The target is a bacteriocin immunity protein from Ligilactobacillus salivarius. Its site for the binder, a helical minibinder of 71 residues, spans a helical surface and the neighbouring loops.

Target sequence: MEKVQELQRLVVELYDSFENDNRKGVEEIRQVLANVNEKYKTSSHPLAWTGRLVLYLQVNAVKKDLYLTSEQKDIIKELARIGKRTNLNYVYLSPVDDAKQFV

Starting binder sequence: SIPLSEWLKRNPDVANLWDAANAHRVAGRFDDATRTYQKARRKIVRAIARREADPQLLEQFLTLVDMLLAD

Here is the predicted structure of the unmutated complex.
């Protein structure tokens, strides 16, 4: 579906934007992004994973005092817009800031 | 100026609003989420005006809240 391909491109772009970024907490964010990209390949609920991802990123940026570039914010905004069209009842099994939900 | 994470520790009412709004959104209670994000937003705007924390991080927090309200 064209929507899943767009999600994959956005997640990969966000992943790449953190390349060579050695700030505390960024390695976890990159791993979460990679894990979500794998979920897009196999999941029947890609929008649910996108919604979970957006909340994780927002909460972790706040909690970890992470400065985001305007490019990173724009990508997160687009992911949030797409992910809000999902029923999130399937997705809440862990605290929203927990990277383990994406394993 | 202090980091946003420290400001949130000093302002647990804002941290609680943010957590509650996120919980409402996850549960699909979108009207409640909107109202709760709006309450948090007002406090963030006040903090920006009063320079209560790092202005770049406060503006980033405001931007993220506004992104969630844009529905």
């Amino acid at each position: 579906m064209e929507k899943v391909q767009e999600l994959q491109r956005l997640v990969v772009e966000l992943y790449d934007s953190f390349e060579n970024d050695n700030r505390k907490g960024v390695e976890e964010i990159r791993q979460v992004l990679a894990n979500v990209n794998e979920k897009y390949k196999t999941s029947s609920h890609p929008l649910a994973w996108t919604g979970r991802l957006v909340l994780y990123l927002q909460v972790n940026a706040v909690k970890k005092d992470l400065y985001l570039t305007s490019e990173q914010k724009d990508i997160i905004k687009e992911l949030a817009r797409i992910g809000k069209r999902t029923n999130l009842n399937y997705v809440y099994l862990s605290p929203v800031d927990d990277a383990k939900q994406f394993v | 100026s202090i980091p946003l994470s420290e400001w949130l520790k000093r302002n647990p009412d804002v941290a609680n609003l943010w957590d509650a709004a996120n919980a409402h959104r996850v549960a699909g209670r979108f009207d409640d989420a909107t109202r709760t994000y709006q309450k948090a937003r007002r406090k963030i705007v006040r903090a920006i005006a009063r320079r209560e924390a790092d202005p770049q991080l406060l503006e980033q927090f405001l931007t993220l809240v506004d992104m969630l309200l844009a529905d």

At the start, the binder's fourth helix lies along target Q58, V62, Y67, K73, I76 and K77. Its first helix meets target V62 and D65, and its second reaches target Q58, V59 and Y92. Every structure and binding effect described here is predicted by computation, not measured. Each trial edits the current lead, which is initially the starting design.

## Trial 1: L4R

What happens when L4, in the binder's first helix, becomes arginine?

Result: L4R comes out far behind in the prediction. Leucine rests against target V62 and makes a backbone hydrogen bond to target D65. The variant cannot be placed reliably, so its contacts are unknown, but a long, charged side chain probably suits the nonpolar valine poorly.

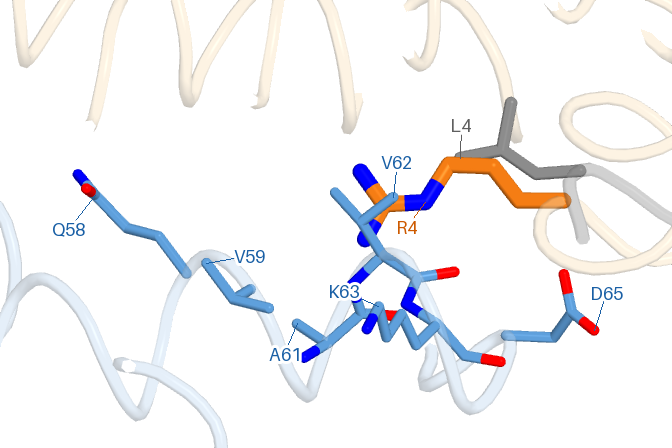
L4R overlaid on the earlier pose, with the old side chain gray, the new one orange and target residues, including V62 and D65, blue. Here and below, any dashes link polar atoms that lie close in one sampled model; the discussion ignores those that don't recur across predictions.

## Trial 2: D71T

How does threonine compare with aspartate at the binder's C-terminus?

Result: D71T comes out ahead in the prediction and becomes the current lead. Aspartate lies against target K84, whereas threonine meets target L88 and Y92. A small, neutral side chain with a methyl group may sit more comfortably beside these largely nonpolar residues.

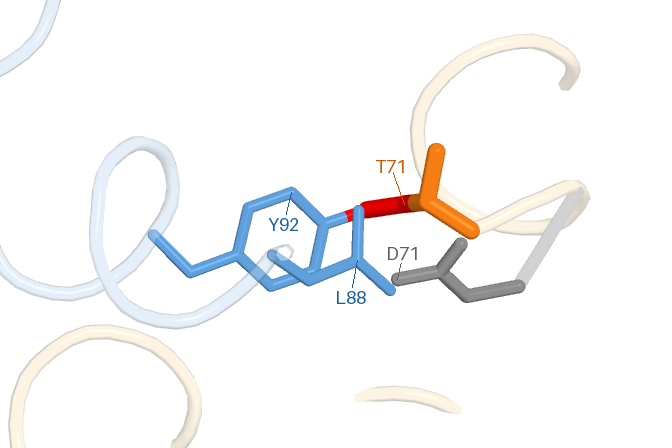
D71T beside target L88 and Y92, with the old binder overlaid on the new pose.

## Trial 3: L4F

Binder L4 touches a valine, so how does the larger, still nonpolar phenylalanine fare?

Result: The prediction puts L4F far behind. The ring keeps leucine's contacts and adds target K63, but binder Q56 and Q60 lose their hydrogen bonds to the target backbone in the L66 to L68 loop. Accommodating the ring may disturb the fit farther along the interface.

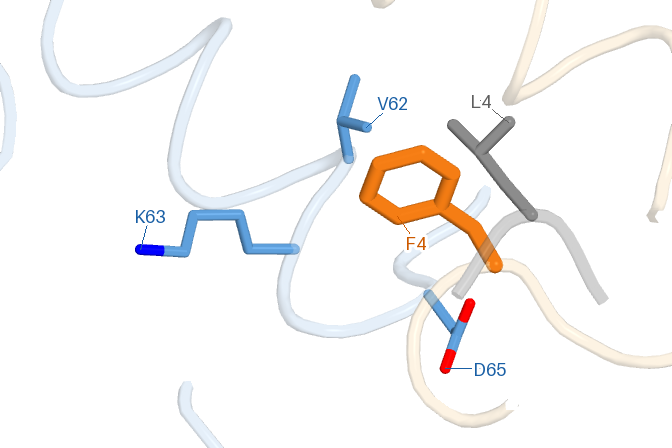
L4F with target V62, K63 and D65.

## Trial 4: S5N

What does an asparagine do in place of the adjacent binder residue, S5?

Result: S5N falls far behind in the prediction. Serine hydrogen bonds to target D65 through both backbone and side chain. Asparagine does the same, also presses against D65, and adds a bond to the backbone of target K63. These contacts do not explain the loss.

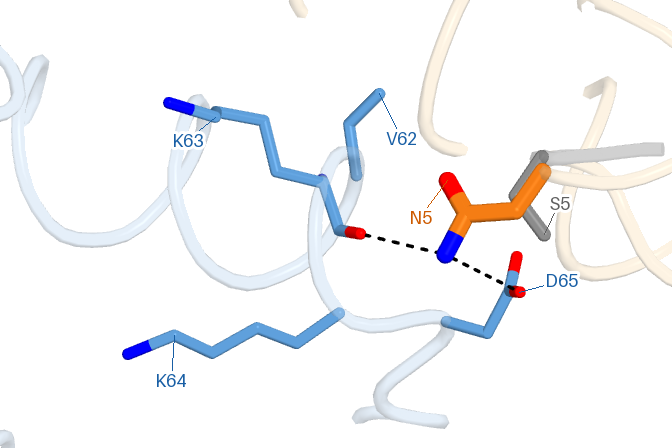
S5N with target V62, K63, K64 and D65.

## Trial 5: F61L

What follows from trading F61, in the binder's fourth helix, for leucine?

Result: F61L comes out ahead in the prediction and joins D71T in the current lead. Phenylalanine sits against target V62, which leucine only grazes. The binder shifts: its R25 and F30 leave target Y92 for target L55 and R85, respectively, and its V26 meets target L88. Removing bulk may let the whole binder settle more favorably.

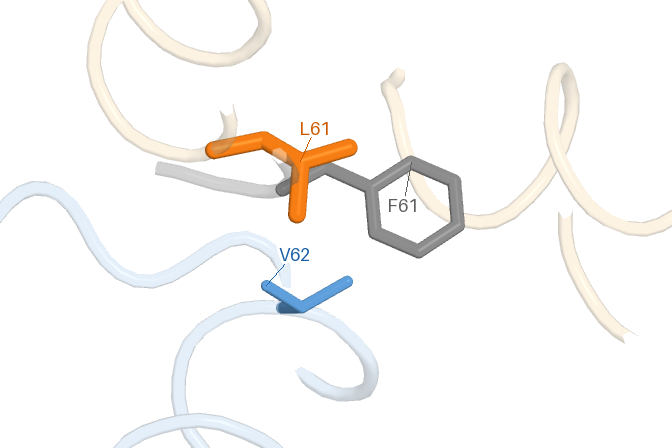
F61L beside target V62.

## Trial 6: Q60N

Does it matter if Q60, in the binder's fourth helix, is shortened to asparagine?

Result: Q60N comes out about level in the prediction and is not kept. Glutamine hydrogen bonds to the backbone of target L66 and L68. Asparagine retains the first bond and, in a shifted pose, bonds to target Q58 through its own backbone. Either neutral amide seems able to serve this loop.

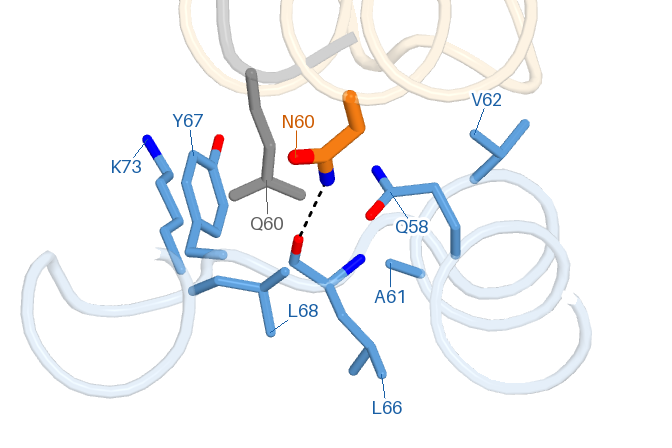
Q60N with target Q58, L66, Y67 and L68.

## Trial 7: T71W

How does the binder respond when its terminal T71 becomes tryptophan?

Result: In the prediction, T71W lands far behind. Threonine now lies against target A80 and K84, while tryptophan reaches target G51, L55, K84 and V91. The pose shifts, and binder R25, V26 and F30 lose the contacts gained with F61L. The large ring appears to find room at their expense.

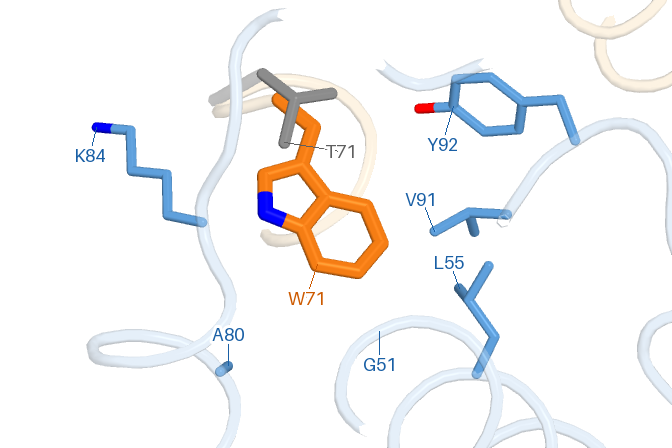
T71W near target G51, L55, K84 and V91, with the old binder overlaid on the new pose.

## Trial 8: W18Y

What if W18, in the binder's second helix, is exchanged for tyrosine?

Result: W18Y comes out far behind in the prediction. Tryptophan covers target Q58, V59 and V62, but tyrosine only brushes V59, and the binder moves. A single ring with a polar hydroxyl probably cannot replace the broad face that tryptophan lays across this target helix.

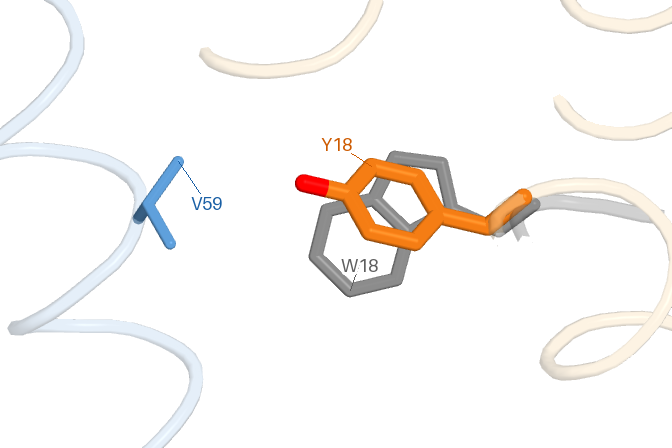
W18Y beside target V59, with the old binder overlaid on the new pose.

## Trial 9: L61Y

How does tyrosine compare with the leucine now at binder position 61?

Result: The prediction leaves L61Y far behind. Tyrosine restores close contact with target V62, but the pose changes, separating binder W18, R25 and V26 from target V59, L55 and L88, respectively. Since leucine also outperforms phenylalanine, an aromatic ring here may wedge the binder out of its preferred position.

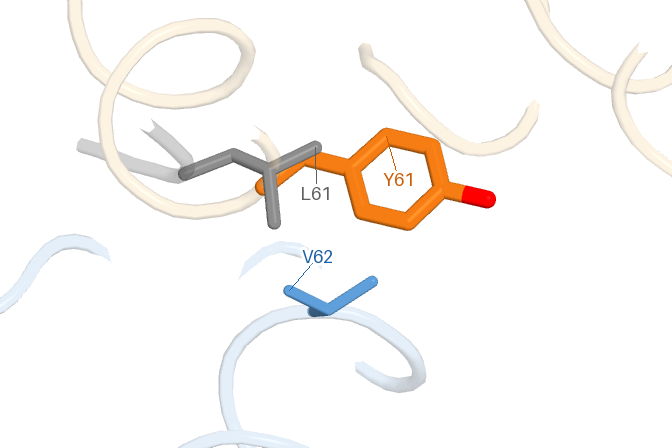
L61Y next to target V62.

## Trial 10: F30D

What is the effect of replacing F30, in the binder's third helix, with aspartate?

Result: F30D is roughly even in the prediction, and the current lead keeps F30. The ring rests on target R85 and T86, while aspartate finds no lasting partner. Elsewhere, binder W18 and N22 gain hydrogen bonds to target Q58 as binder L64 loses one. Either the ring contributes little or the rearranged contacts make up for it.

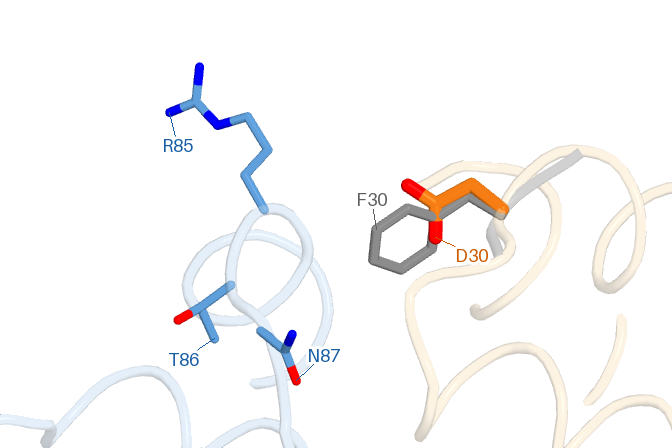
F30D with target R85, T86 and N87.

## Trial 11: F30R

And what if binder F30 takes the opposite charge, as arginine?

Result: F30R comes out behind in the prediction. Arginine still touches target R85, but brings two positive charges together. Because aspartate is tolerated here, repulsion is a likelier cause than the missing ring.

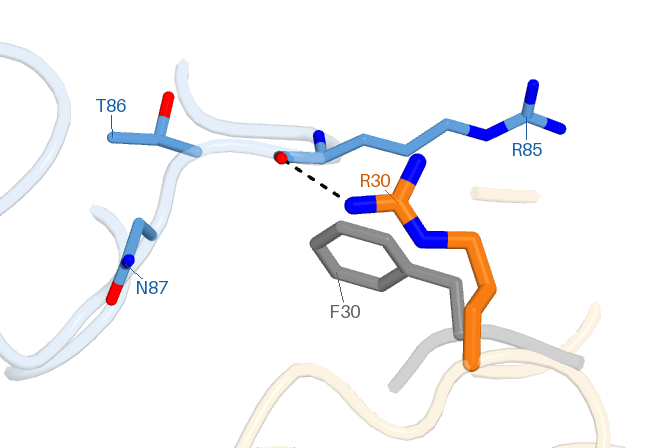
F30R with target R85, T86 and N87.

## Trial 12: L4F

How does L4F fare now that the current lead carries F61L?

Result: L4F comes out behind in the prediction, though by a smaller margin than before. The ring keeps leucine's contacts and also leans on target D65 and Y67, while binder D54 and L57 lose their packing against that tyrosine. The new contact seems to displace existing ones.

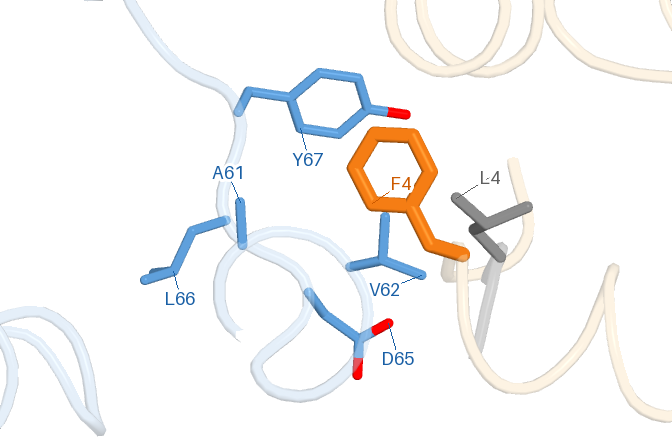
L4F with target V62, D65 and Y67.

## Trial 13: M67N

What happens when M67, in the binder's fourth helix, becomes asparagine?

Result: M67N ends up far behind in the prediction. Methionine stretches across target K73, I76 and K77, where isoleucine and the lysines' carbon chains offer nonpolar surface. Asparagine instead hydrogen bonds to target Q58 in a shifted pose. It may be too short to reach the original patch, and it is generally less favorable in helices.

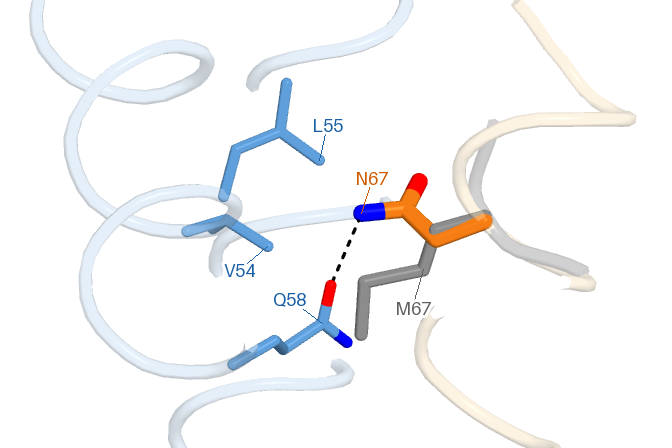
M67N near target V54, L55 and Q58, with the old binder overlaid on the new pose.

## Trial 14: L4Y

What does tyrosine, a ring with a hydroxyl group, do in place of binder L4?

Result: The prediction places L4Y behind. Tyrosine extends leucine's packing on target V62 to target A61, D65, L66 and Y67, and hydrogen bonds to the L66 backbone. However, binder D54 loses its bond to target Y67, and binder W18 leaves target V59. As with phenylalanine, extra bulk appears to carry a cost elsewhere.

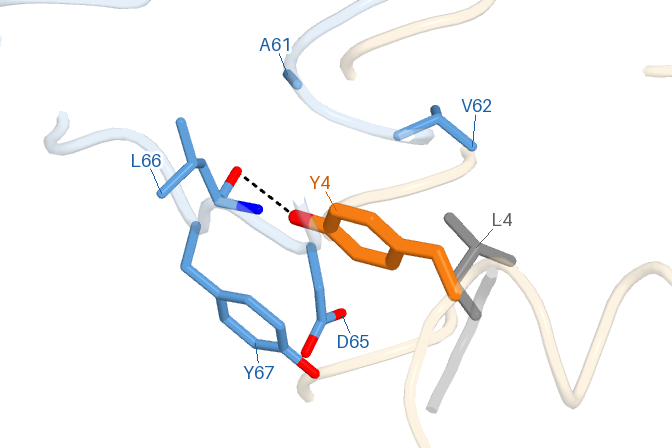
L4Y with target A61, V62, D65, L66 and Y67.

## Trial 15: M67E

Binder M67 lies near target lysines, so how does glutamate fare there?

Result: M67E draws about level in the prediction and is not carried forward. Glutamate keeps the contact with target K77 but gives up target K73 and I76. Its greater length than asparagine, and a charge that complements the lysines, may explain why it is tolerated, although no salt bridge appears.

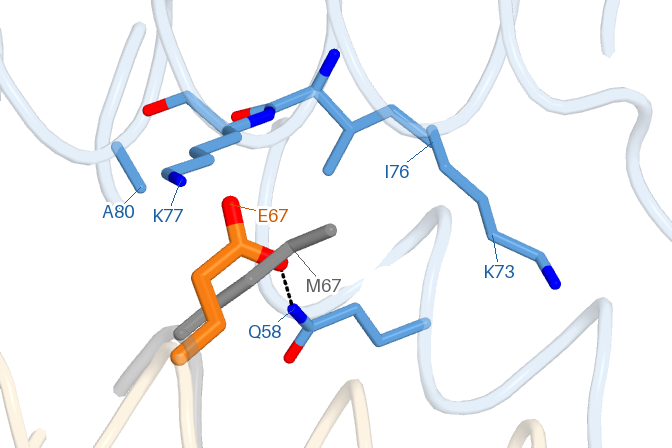
M67E with target K73, I76 and K77.

## Trial 16: Q60D

What does a negative charge do at binder position 60, with aspartate replacing glutamine?

Result: Q60D comes out far behind in the prediction. Aspartate forms a salt bridge with target K73 but loses the hydrogen bonds to the backbone of target L66 and L68. Unlike glutamine and asparagine, its charged side chain cannot donate a hydrogen bond, which suggests that bonding to this loop matters more than pairing charges.

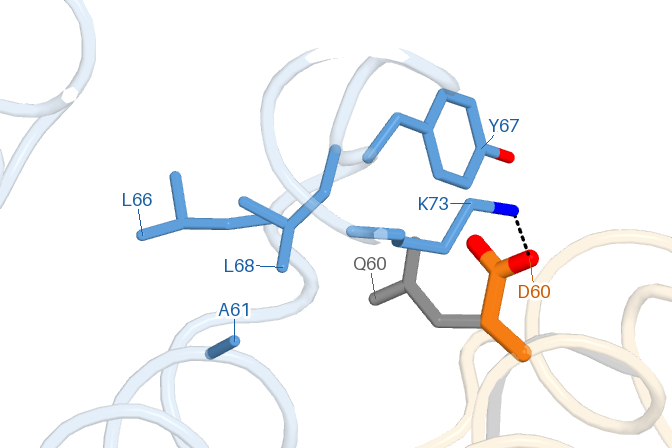
Q60D with target L66, L68 and K73.

## Trial 17: L68M

How does methionine compare with the binder's own L68, late in the fourth helix?

Result: L68M drops far behind in the prediction. Leucine touches target L55 and Q58, whereas methionine keeps only L55. The pose shifts, and binder R25, V26 and F30 lose contacts. Leucine's branched shape may brace the helix in a way that flexible methionine does not.

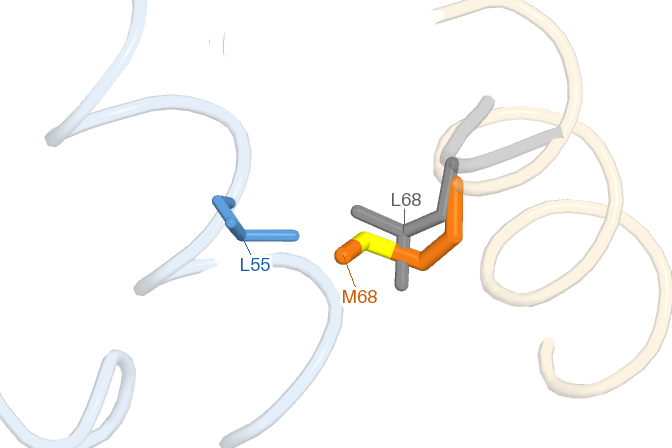
L68M beside target L55, with the old binder overlaid on the new pose.

## Trial 18: L64F

What if binder L64, one helical turn earlier, grows into phenylalanine?

Result: L64F comes out ahead in the prediction and is added to the current lead. Leucine contacts only target Q58, through packing and a backbone hydrogen bond. Phenylalanine keeps both and reaches target A61, V62 and L68, probably filling nonpolar space that leucine leaves open. Binder Q60 also gains a hydrogen bond to target K73, while binder D54 lets go of target Y67.

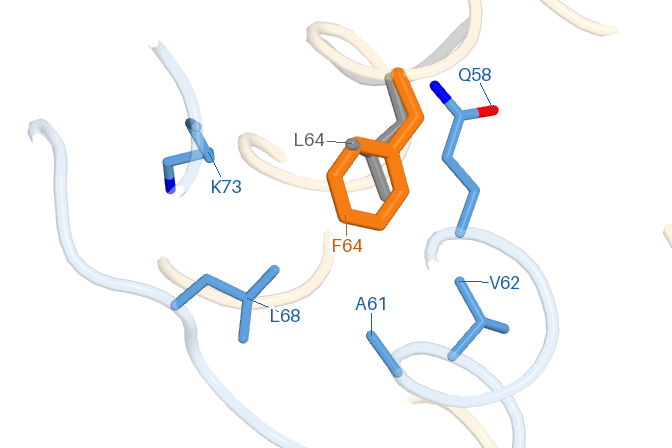
L64F with target Q58, A61, V62 and L68.

## Trial 19: T71D

With F61L and L64F in place, what happens if binder T71 returns to aspartate?

Result: The prediction has T71D about level, so threonine stays. Threonine touches target A80 and makes a backbone hydrogen bond to target R85, while aspartate forms a salt bridge with target K84. These arrangements seem comparable, suggesting that threonine's earlier advantage depends on the surrounding design.

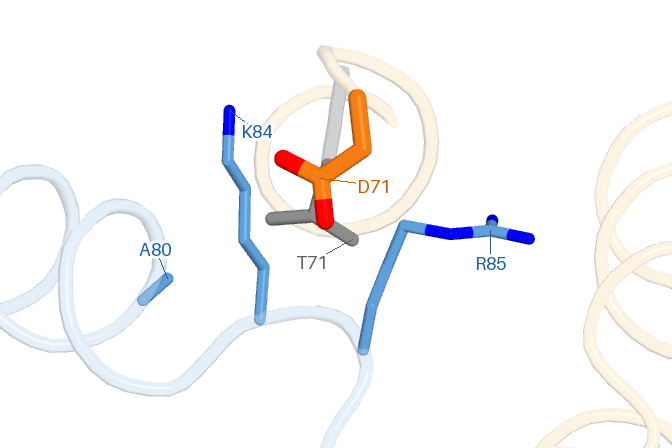
T71D with target A80, K84 and R85.

## What the target wants

The best design carries F61L, L64F and D71T. It comes out far ahead of the start in the prediction, with a confidently modelled interface.

Final binder sequence: SIPLSEWLKRNPDVANLWDAANAHRVAGRFDDATRTYQKARRKIVRAIARREADPQLLEQLLTFVDMLLAT

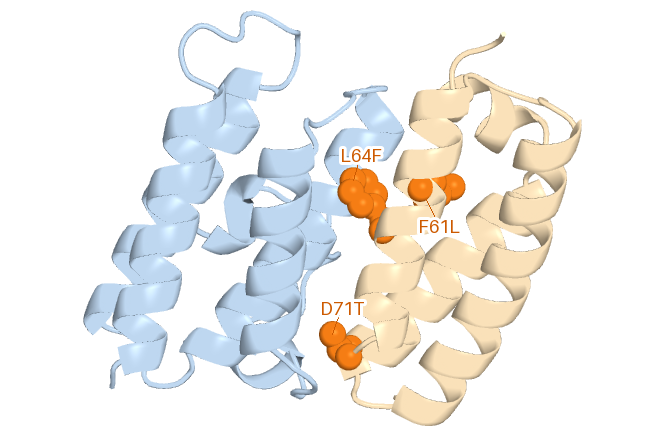
The final complex, with the target pale blue, the binder pale orange and the side chains changed by F61L, L64F and D71T as orange spheres.

The predictions favor a nonpolar core around the target helix running from L55 to V62. On the binder, that means a broad tryptophan at 18, phenylalanine at 64 and branched leucines at 4 and 68. Leucine is also preferred at 61, where it makes little contact but appears to let binder R25 and V26 settle against target L55 and L88.

Around this core, they favor a small serine at binder position 5 facing target D65, and a neutral amide at 60 bonding to the target's loop backbone. Binder position 67 does best with a side chain that reaches target K77, either methionine or glutamate. The edge is more forgiving: phenylalanine or aspartate serves at 30, and in the final setting threonine or aspartate serves at 71.

The binder choices they disfavor are aromatic rings at 4 and 61, arginine at 4 and 30, asparagine at 5 and 67, tyrosine at 18, aspartate at 60, methionine at 68 and tryptophan at 71. Several of these add local contacts and still come out behind, so the predictions favor extra bulk only where it appears to fit without unseating the rest of the binder.